A minibinder for a Lokiarchaeota serine aminopeptidase domain

This site posed a mixed chemical problem. Its strands offered backbone groups that needed hydrogen-bond partners, yet they ran among leucines, valines and phenylalanines, with charged helices nearby. A binder had to satisfy polar groups while covering greasy ones.

The target was a serine aminopeptidase S33 domain-containing protein from Candidatus Lokiarchaeota archaeon Loki_b31, possibly just one domain of it: MGYSFLVFNFRGYRSSQGEVSITSQVSDSIKIIEFVIKMAERNVFNLNSVNLLAHDFGAYVALILNSKINFLNRMLLISPIINLEKHVYHIDFSKSLRYINQFLPGNVKGIENVDEFIKKTKNELKTKSYQIKEVLKQLNCKTLRIVIGNLDKITPVNEITEIVQNSINNLDLVIIDNMDHEIIQEEEVEKIHEEIKNFFKF

The starting binder had 77 residues: MPPRPVVIQIFNGPVPTGNFSNGLRVVDEDNGLLILIFNDIPSTKEEVRRRWRRFRREFRDDDDVSLFDFLLYLFDS

Here is the predicted structure of the unmutated complex.
Amino acid sequence: MGYSFLVFNFRGYRSSQGEVSITSQVSDSIKIIEFVIKMAERNVFNLNSVNLLAHDFGAYVALILNSKINFLNRMLLISPIINLEKHVYHIDFSKSLRYINQFLPGNVKGIENVDEFIKKTKNELKTKSYQIKEVLKQLNCKTLRIVIGNLDKITPVNEITEIVQNSINNLDLVIIDNMDHEIIQEEEVEKIHEEIKNFFKF
Amino acid sequence: MPPRPVVIQIFNGPVPTGNFSNGLRVVDEDNGLLILIFNDIPSTKEEVRRRWRRFRREFRDDDDVSLFDFLLYLFDS
């Protein structure tokens, strides 16, 4: 098939320096785009086929990135956390961060003080270019698909649909039966792999 | 060789630091970024199942392991 798959570490994870934030992850993603452009100038990558695959919070970052650049081709978003403006006020957001600090210490930098991280994130969400309503005005990629499991309680289908239905013409939404947000069961993994193959045309 | 189409994976989580026999490792020292580039992915359900089951054995029943941890493991064939 000839596709290259590129993965990178965000700032604040393991070997990277700095701290996790919306701003830092958007900035790191832009640097990856710049790397891809340099490789395309060297005839390694096809600039007409630069594609995104993203899940969870990374899918939110992918949407912001897509609103800032205009040459992306296919974008597949799995369980996108685009309800973040509401979610940061929900107790489950803080519970998830405290779980990471208790059971995964040192894996993510910048969330050690959960209340300060949430305050920082709320302040970042005041930035107009991070607000989902504004981001969705600039869907620059050629082809977008959103995939959500019907059992997902973190990014429920009805909540995500409400956010996107008035902002995206001809929305391509795939709802997968018996799939939740975590996607850890063998059948769920097989369904996601097939969706990835079909969408990128492997 | 024609230039390749590329899929950039944007996810939140630790990037595996193990050796990848079929991947290219690029380090951006100025930004502390690690970039991994793979040119192969399993095409059959049987291979996906084998890698998933191997992944589950190696990582045990750990609650902090995500789909994208598995997808990264999948690329290391």
């Amino acid at each position: 098939m000839g596709y290259s798959f590129l993965v990178f570490n965000f700032r604040g994870y393991r070997s990277s320096q700095g701290e996790v934030s919306i701003t830092s992850q958007v900035s790191d993603s832009i640097k990856i785009i710049e790397f891809v452009i340099k490789m395309a100038e060297r005839n390694v990558f096809n600039l007409n086929s630069v594609n995104l695959l993203a899940h969870d919070f990374g899918a939110y970052v992918a949407l912001i990135l897509n609103s800032k650049i205009n040459f992306l081709n296919r974008m597949l978003l799995i369980s996108p956390i685009i309800n973040l403006e509401k979610h940061v006020y929900h107790i489950d957001f803080s519970k998830s961060l405290r779980y990471i600090n208790q059971f995964l210490p040192g894996n993510v930098k910048g969330i050690e003080n959960v209340d300060e991280f949430i305050k920082k994130t709320k302040n970042e969400l005041k930035t107009k270019s991070y607000q989902i309503k504004e981001v969705l005005k600039q869907l620059n990629c050629k082809t977008l698909r959103i995939v959500i499991g019907n059992l997902d309680k973190i990014t429920p289908v009805n909540e995500i649909t409400e956010i996107v239905q008035n902002s995206i013409n001809n929305l391509d939404l795939v709802i997968i039966d018996n799939m939740d947000h975590e996607i850890i069961q063998e059948e769920e993994v097989e369904k996601i792999h097939e969706e990835i193959k079909n969408f990128f045309k492997f | 060789m024609p230039p390749r189409p590329v899929v950039i994976q944007i996810f939140n989580g630790p990037v595996p630091t193990g050796n990848f026999s079929n991947g290219l490792r690029v380090v951006d020292e100025d930004n502390g970024l690690l970039i991994l580039i793979f040119n192969d992915i399993p095409s059959t359900k049987e291979e996906v199942r084998r890698r998933w089951r191997r992944f589950r054995r190696e990582f045990r029943d750990d609650d902090d392991v995500s789909l994208f941890d598995f997808l990264l493991y999948l690329f290391d064939s």

All structures and effects described here came from computation, and none was checked by experiment. In the starting model, the binder's first strand lay between the target strands around L6 and L53, its third strand paired with target F5 to N9, and two helices added further contacts. Each design carried mutations in the binder and was compared with the incumbent, the best design up to that point.

1. L72→I left predicted affinity about where it was. This residue in the binder's second helix touched target V7, and isoleucine did the same. Moving the branch in an aliphatic side chain seemed to matter little, and the starting design remained the incumbent.

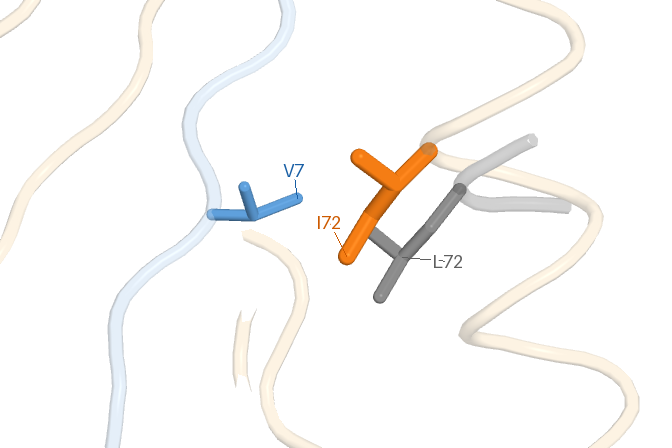
L72→I beside target V7, with the old side chain gray, the new one orange and target residues blue, as in all the close-ups. Here and below, any dashes link polar atoms that lie close in one sampled model; only those that persist from model to model count as bonds in the text.

2. F38→R/R56→P brought a large predicted loss, and the complex could no longer be modelled reliably. Binder F38, in the third strand, had paired its backbone with target F5, while R56 in the first helix only grazed target I184. A charge beside the hydrophobic sheet or a proline disrupting the helix could each have been responsible.

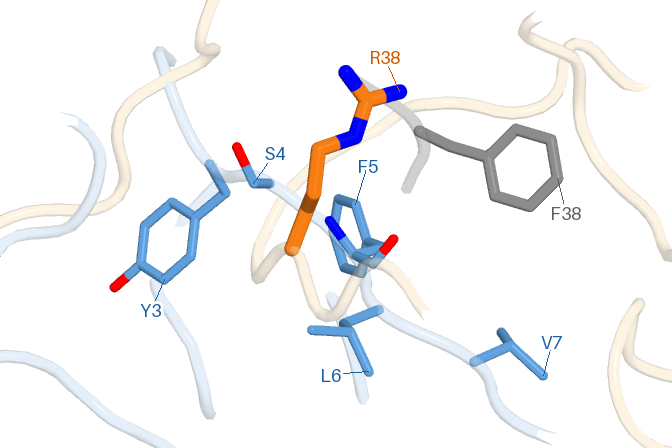
F38→R, overlaid on the earlier pose, with target Y3 through V7.

3. With P16→E/F68→N, predicted affinity held steady. Binder loop position 16, previously without a stable contact, now lay against target R14. In the second helix, asparagine traded the ring's contacts with target A54 and H55 for a hydrogen bond to H55. An aromatic group seemed dispensable there, although the two mutations might have offset each other. Neither was kept.

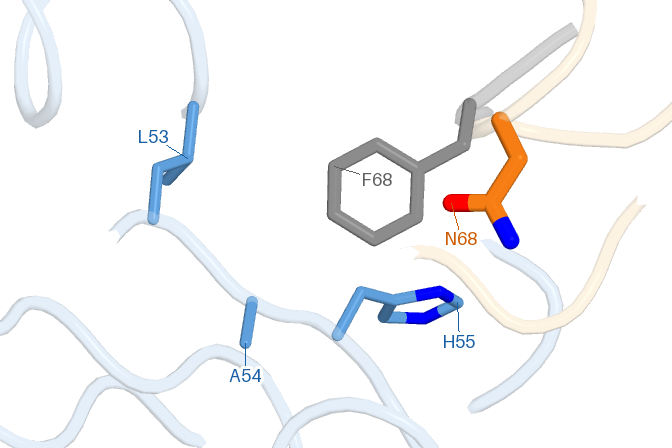
F68→N near target L53, A54 and H55.

4. I35→S/I37→T was expected to hurt, and it gave no dependable model of the complex. Both isoleucines projected from the binder's third strand toward target L6 and F35, with I35 also reaching target I32 and I37 reaching target F45. Smaller, hydroxyl-bearing side chains probably covered this greasy patch poorly, though their separate effects were unknown.

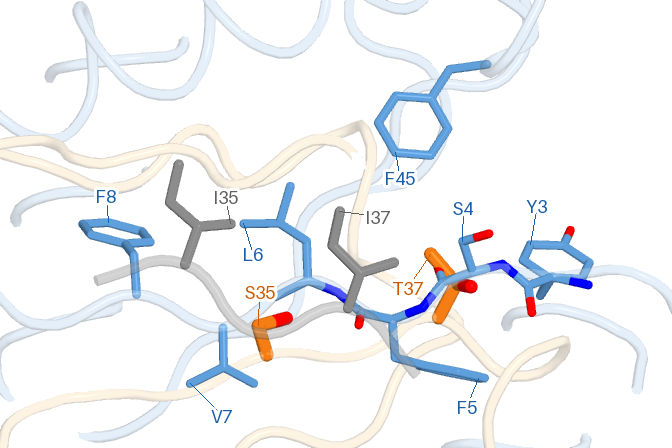
I35→S/I37→T, overlaid on the earlier pose, with target residues including L6, F8 and F45.

5. Predicted affinity fell with V7→S/L71→H, and the binder's placement became uncertain. Binder V7, in the first strand, had sat among target Y3, F5, L53 and F200 while its backbone paired with target S4 and L6. Binder L71 had touched target I196 from the second helix. Both mutations brought polarity to hydrophobic contacts, so either could have contributed.

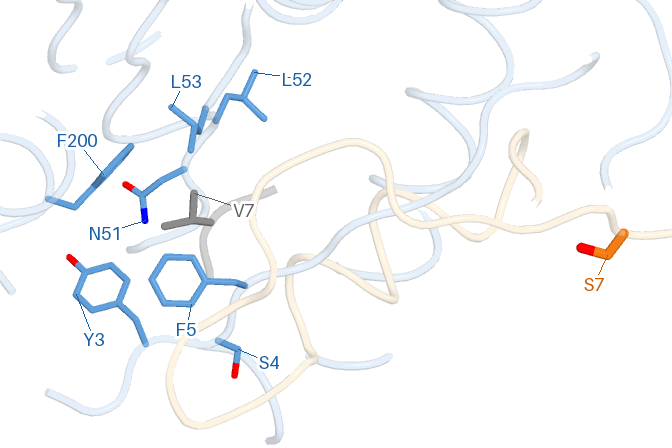
V7→S, overlaid on the earlier pose, among target Y3, F5, L53 and F200.

6. R4→D/F11→R produced a steep predicted loss and no trustworthy pose. These loop positions flanked the binder's first strand. Binder R4 had hydrogen-bonded to target S4 and the backbone of target G2 and Y3, and binder F11 had rested against target V7. Aspartate lacked arginine's reach and donor groups, while arginine at position 11 put a charge where a nonpolar ring had been. Either was a plausible cause.

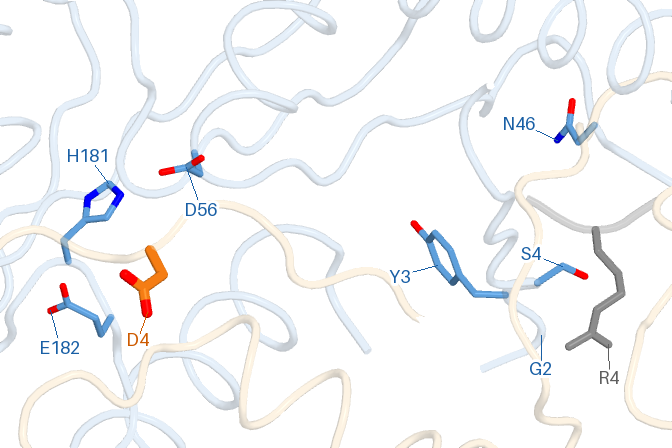
R4→D, overlaid on the earlier pose, with target residues including G2, Y3, S4 and N46.

7. For V7→E/D64→L, predicted affinity dropped sharply, again without a reliable complex. Binder D64, in a loop, had only brushed target L104, so suspicion fell on the carboxylate introduced among target Y3, F5, L53 and F200. Together with design 5, this suggested that binder position 7 needed a nonpolar side chain, although it was never mutated alone.

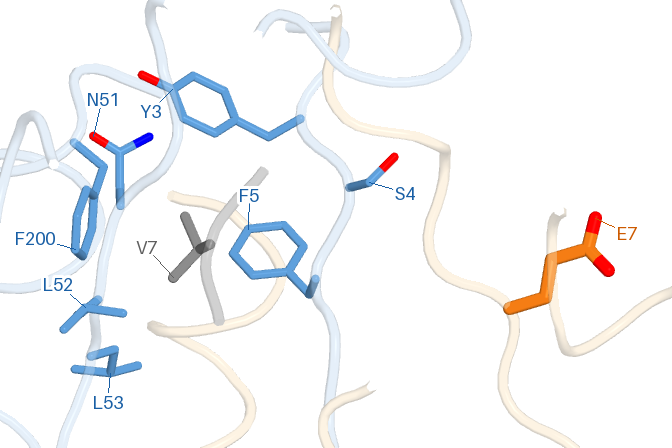
V7→E, overlaid on the earlier pose, with target Y3, F5, L53 and F200.

8. W52→Y gave a predicted gain and became the incumbent. From the binder's first helix, tryptophan had contacted target I184, E186 and V189. Tyrosine retained these, added target Q185 and hydrogen-bonded to the backbone of I184 and E186. Elsewhere, binder F11 picked up target H55. The smaller ring may have fitted this loop-to-helix junction better, and the result did not separate its shape from its hydroxyl.

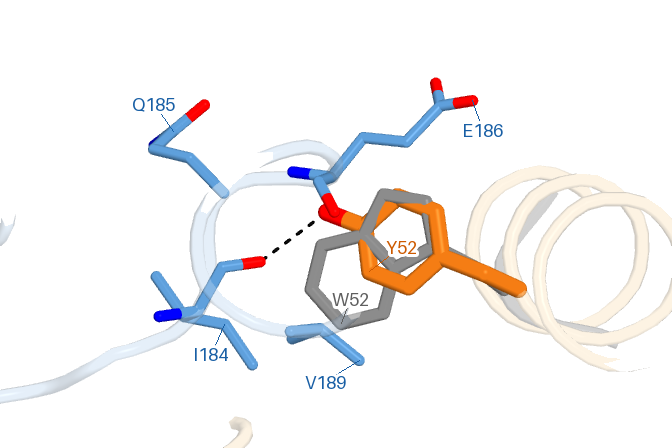
W52→Y against target I184, Q185, E186 and V189.

9. Predicted affinity rose markedly with Q9→L/V15→I, and both mutations were carried forward. In the binder's first strand, leucine preserved glutamine's backbone pairing with target L6 and its contacts with target V7 and L53, and also reached target F5. Replacing an amide in such hydrophobic surroundings probably lowered the cost of shedding water. In the following loop, isoleucine added target V7 to valine's contacts with target F8 and N9, and its backbone hydrogen-bonded to N9. Either mutation could have contributed.

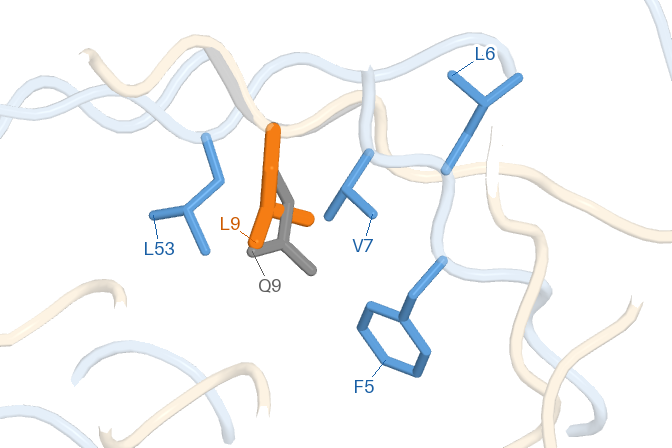
Q9→L beside target F5, L6, V7 and L53.

10. A large predicted loss followed L9→A/P14→F. Alanine kept the backbone pairing with target L6 but gave up the side-chain contacts with target F5, V7 and L53. In the binder's loop, phenylalanine touched target R14 just as proline had. The vacated hydrophobic space was the likelier explanation, though removing proline might also have loosened the loop.

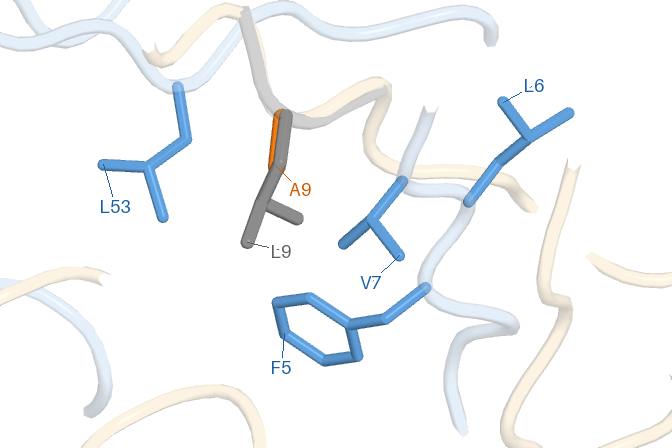
L9→A with target F5, L6, V7 and L53.

11. F11→V was expected to hurt badly. In the incumbent, this ring just beyond the binder's first strand lay against target L53, A54 and H55. Valine lost those contacts and merely skimmed target F10, and neighboring binder N12 lost its hydrogen bond to target Y13. Because the mutation came alone, it showed that position 11 mattered in the model. Hydrophobicity without the ring's reach was apparently insufficient.

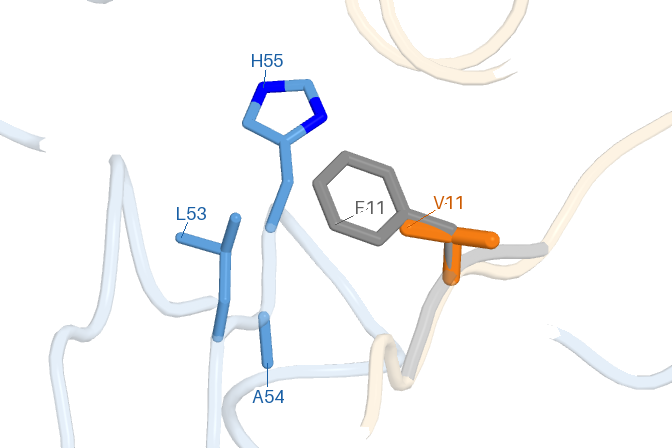
F11→V near target L53, A54 and H55.

12. Predicted affinity fell steeply with I10→M/G13→L. Binder I10, in the first strand, had nestled among target F10, L52, G58, V61 and A62. Methionine lost G58 but reached target A54 and L65 and added backbone pairing with target H55, so its contacts did not readily explain the loss. Position 13 stayed marginal to the interface, but binder N12 lost its hold on target F10 and Y13. Replacing glycine may have strained the loop, or methionine may have suited the strand less well.

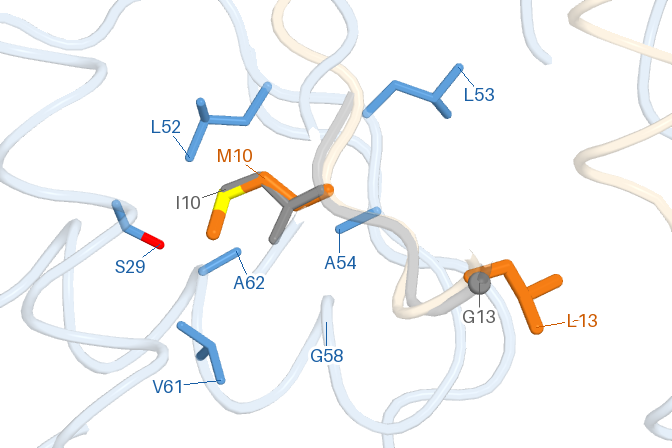
I10→M/G13→L with target residues including L52, A54, G58, V61 and A62.

13. I8→V made no appreciable difference to predicted affinity and was not kept. The shorter side chain in the binder's first strand lost target F8, I32 and V36, retained target L52 and touched target L6. Backbone pairing with target N51 and L53 survived. Valine, still branched and nonpolar, seemed sufficient here.

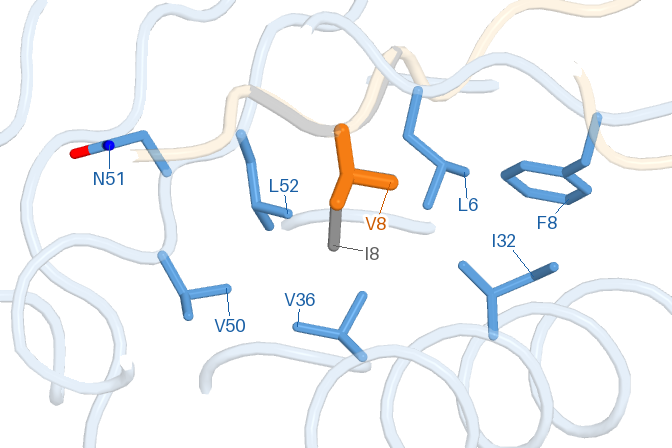
I8→V among target L6, F8, I32, V36 and L52.

14. L9→M/I15→V was predicted to bind about as well as the incumbent, which stayed in place. Methionine reproduced leucine's contacts with target F5, V7 and L53, while valine withdrew from target V7 and F8. That position 15 could revert without an evident penalty suggested that the predicted gain in design 9 came mainly from a sizeable hydrophobe at position 9.

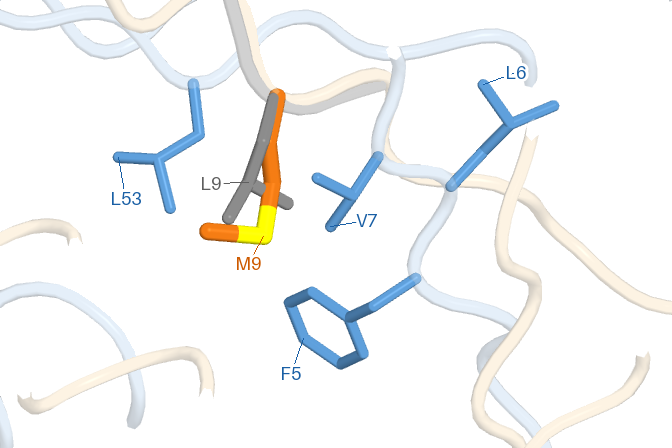
L9→M against target F5, L6, V7 and L53.

15. Neither a predicted gain nor a loss came from L34→D/Y52→F, and the incumbent stood. In the binder's third strand, aspartate kept the backbone pairing with target N9 and added a hydrogen bond to it. Phenylalanine maintained contact with target I184, Q185, E186 and V189 but lost tyrosine's hydrogen bonds. Ring fit may therefore have mattered more than the hydroxyl, unless the aspartate compensated.

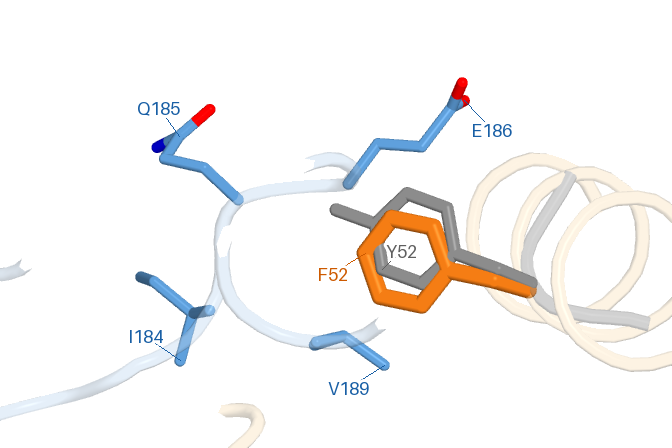
Y52→F beside target I184, Q185, E186 and V189.

16. D40→Y/T44→S was expected to help, and it became the incumbent. Both positions lay in the loop between the binder's third strand and first helix. Tyrosine lightly touched target Y3 and F5, where aspartate had brushed only F5. Serine gave up threonine's faint contact with target H193, and adjacent binder S43 settled against target K197. Removing a charge near aromatic rings may have been favorable, but these slight contacts did not explain the predicted gain or assign it to either mutation.

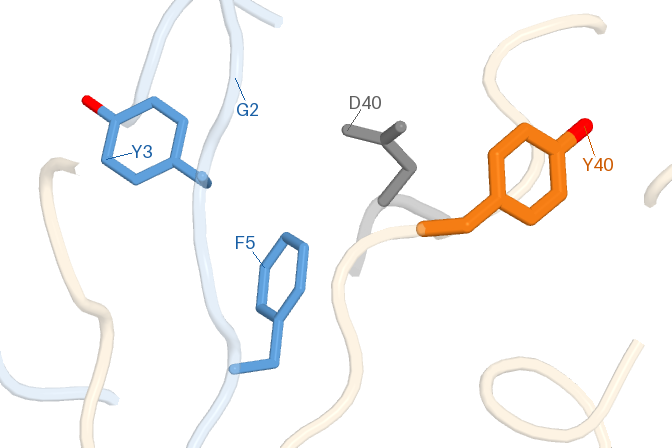
D40→Y near target G2, Y3 and F5.

17. F68→E lowered predicted affinity and was dropped. The ring, by now lying against target V7, gave way to a glutamate that touched and hydrogen-bonded to target H55. Binder L9 also lost contact with target F5. Asparagine had made a bond to H55 without a net predicted loss in design 3, so charge near the hydrophobic sheet was a likelier problem than polarity itself, although that design had a different background and a second mutation.

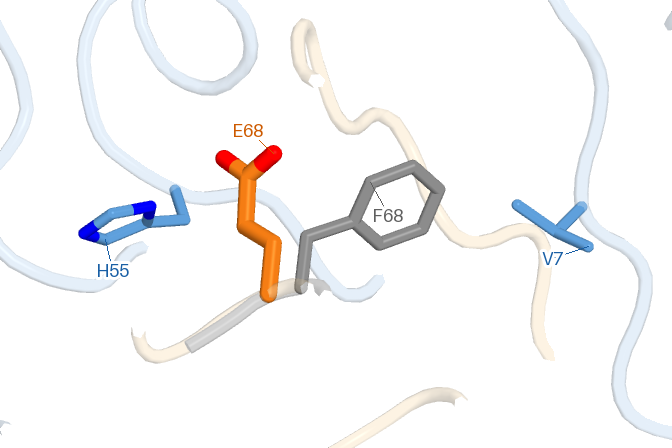
F68→E with target V7 and H55.

18. V6→L/F75→L left predicted affinity essentially unchanged and was not adopted. In the binder's first strand, leucine kept the backbone pairing with target S49 and N51, lost target V50, and gained target F5, L6 and V36. In the second helix, leucine at position 75 held target F5 but lost target V7. Hydrophobic contacts seemed to have been redistributed without net benefit.

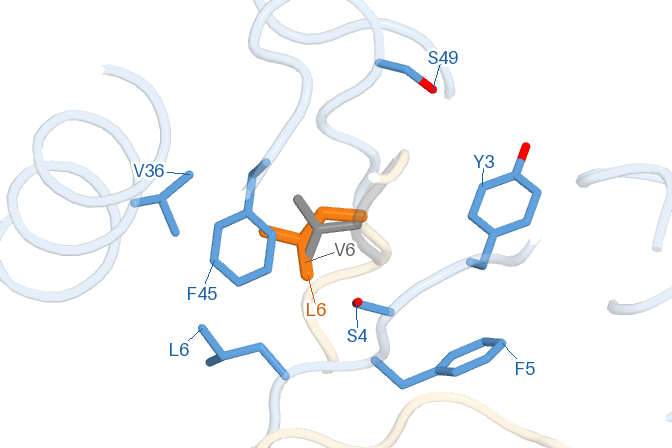
V6→L among target residues including S4, F5, L6, V36 and F45.

The best design overall was design 16, which carried Q9→L/V15→I/D40→Y/T44→S/W52→Y. It had a confidently modelled interface and a large predicted gain over the start.

Its sequence was: MPPRPVVILIFNGPIPTGNFSNGLRVVDEDNGLLILIFNYIPSSKEEVRRRYRRFRREFRDDDDVSLFDFLLYLFDS

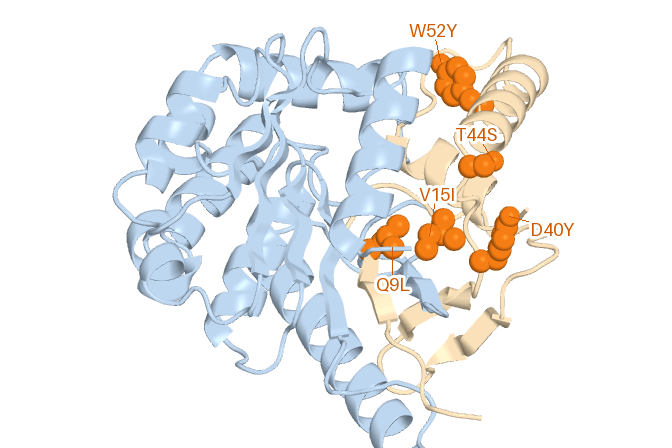
The final complex, with the target pale blue, the binder pale orange and side chains that differ from the start as orange spheres.

The predictions favored a binder that paired its strands with the target's backbone and covered the adjoining hydrophobic surfaces. The clearest preferences were at binder position 9, for leucine or methionine against target F5, V7 and L53, and at position 11, for phenylalanine against target L53 to H55. Paired mutations gave less direct support for keeping binder V7, I35 and I37 nonpolar, retaining R4 as a hydrogen-bond donor, and preserving I10 and G13.

At binder position 52, the predictions favored tyrosine over tryptophan beside target I184 to V189, with phenylalanine a possible alternative. Y40 and S44 were favored as a pair, for unclear reasons. Binder positions 6, 8, 15, 72 and 75 appeared to tolerate modest hydrophobic exchanges. The changes to avoid were shrinking positions 9 or 11, placing polar or charged groups in the hydrophobic contacts of the strands, and putting glutamate at position 68, where a new hydrogen bond still came with a predicted loss.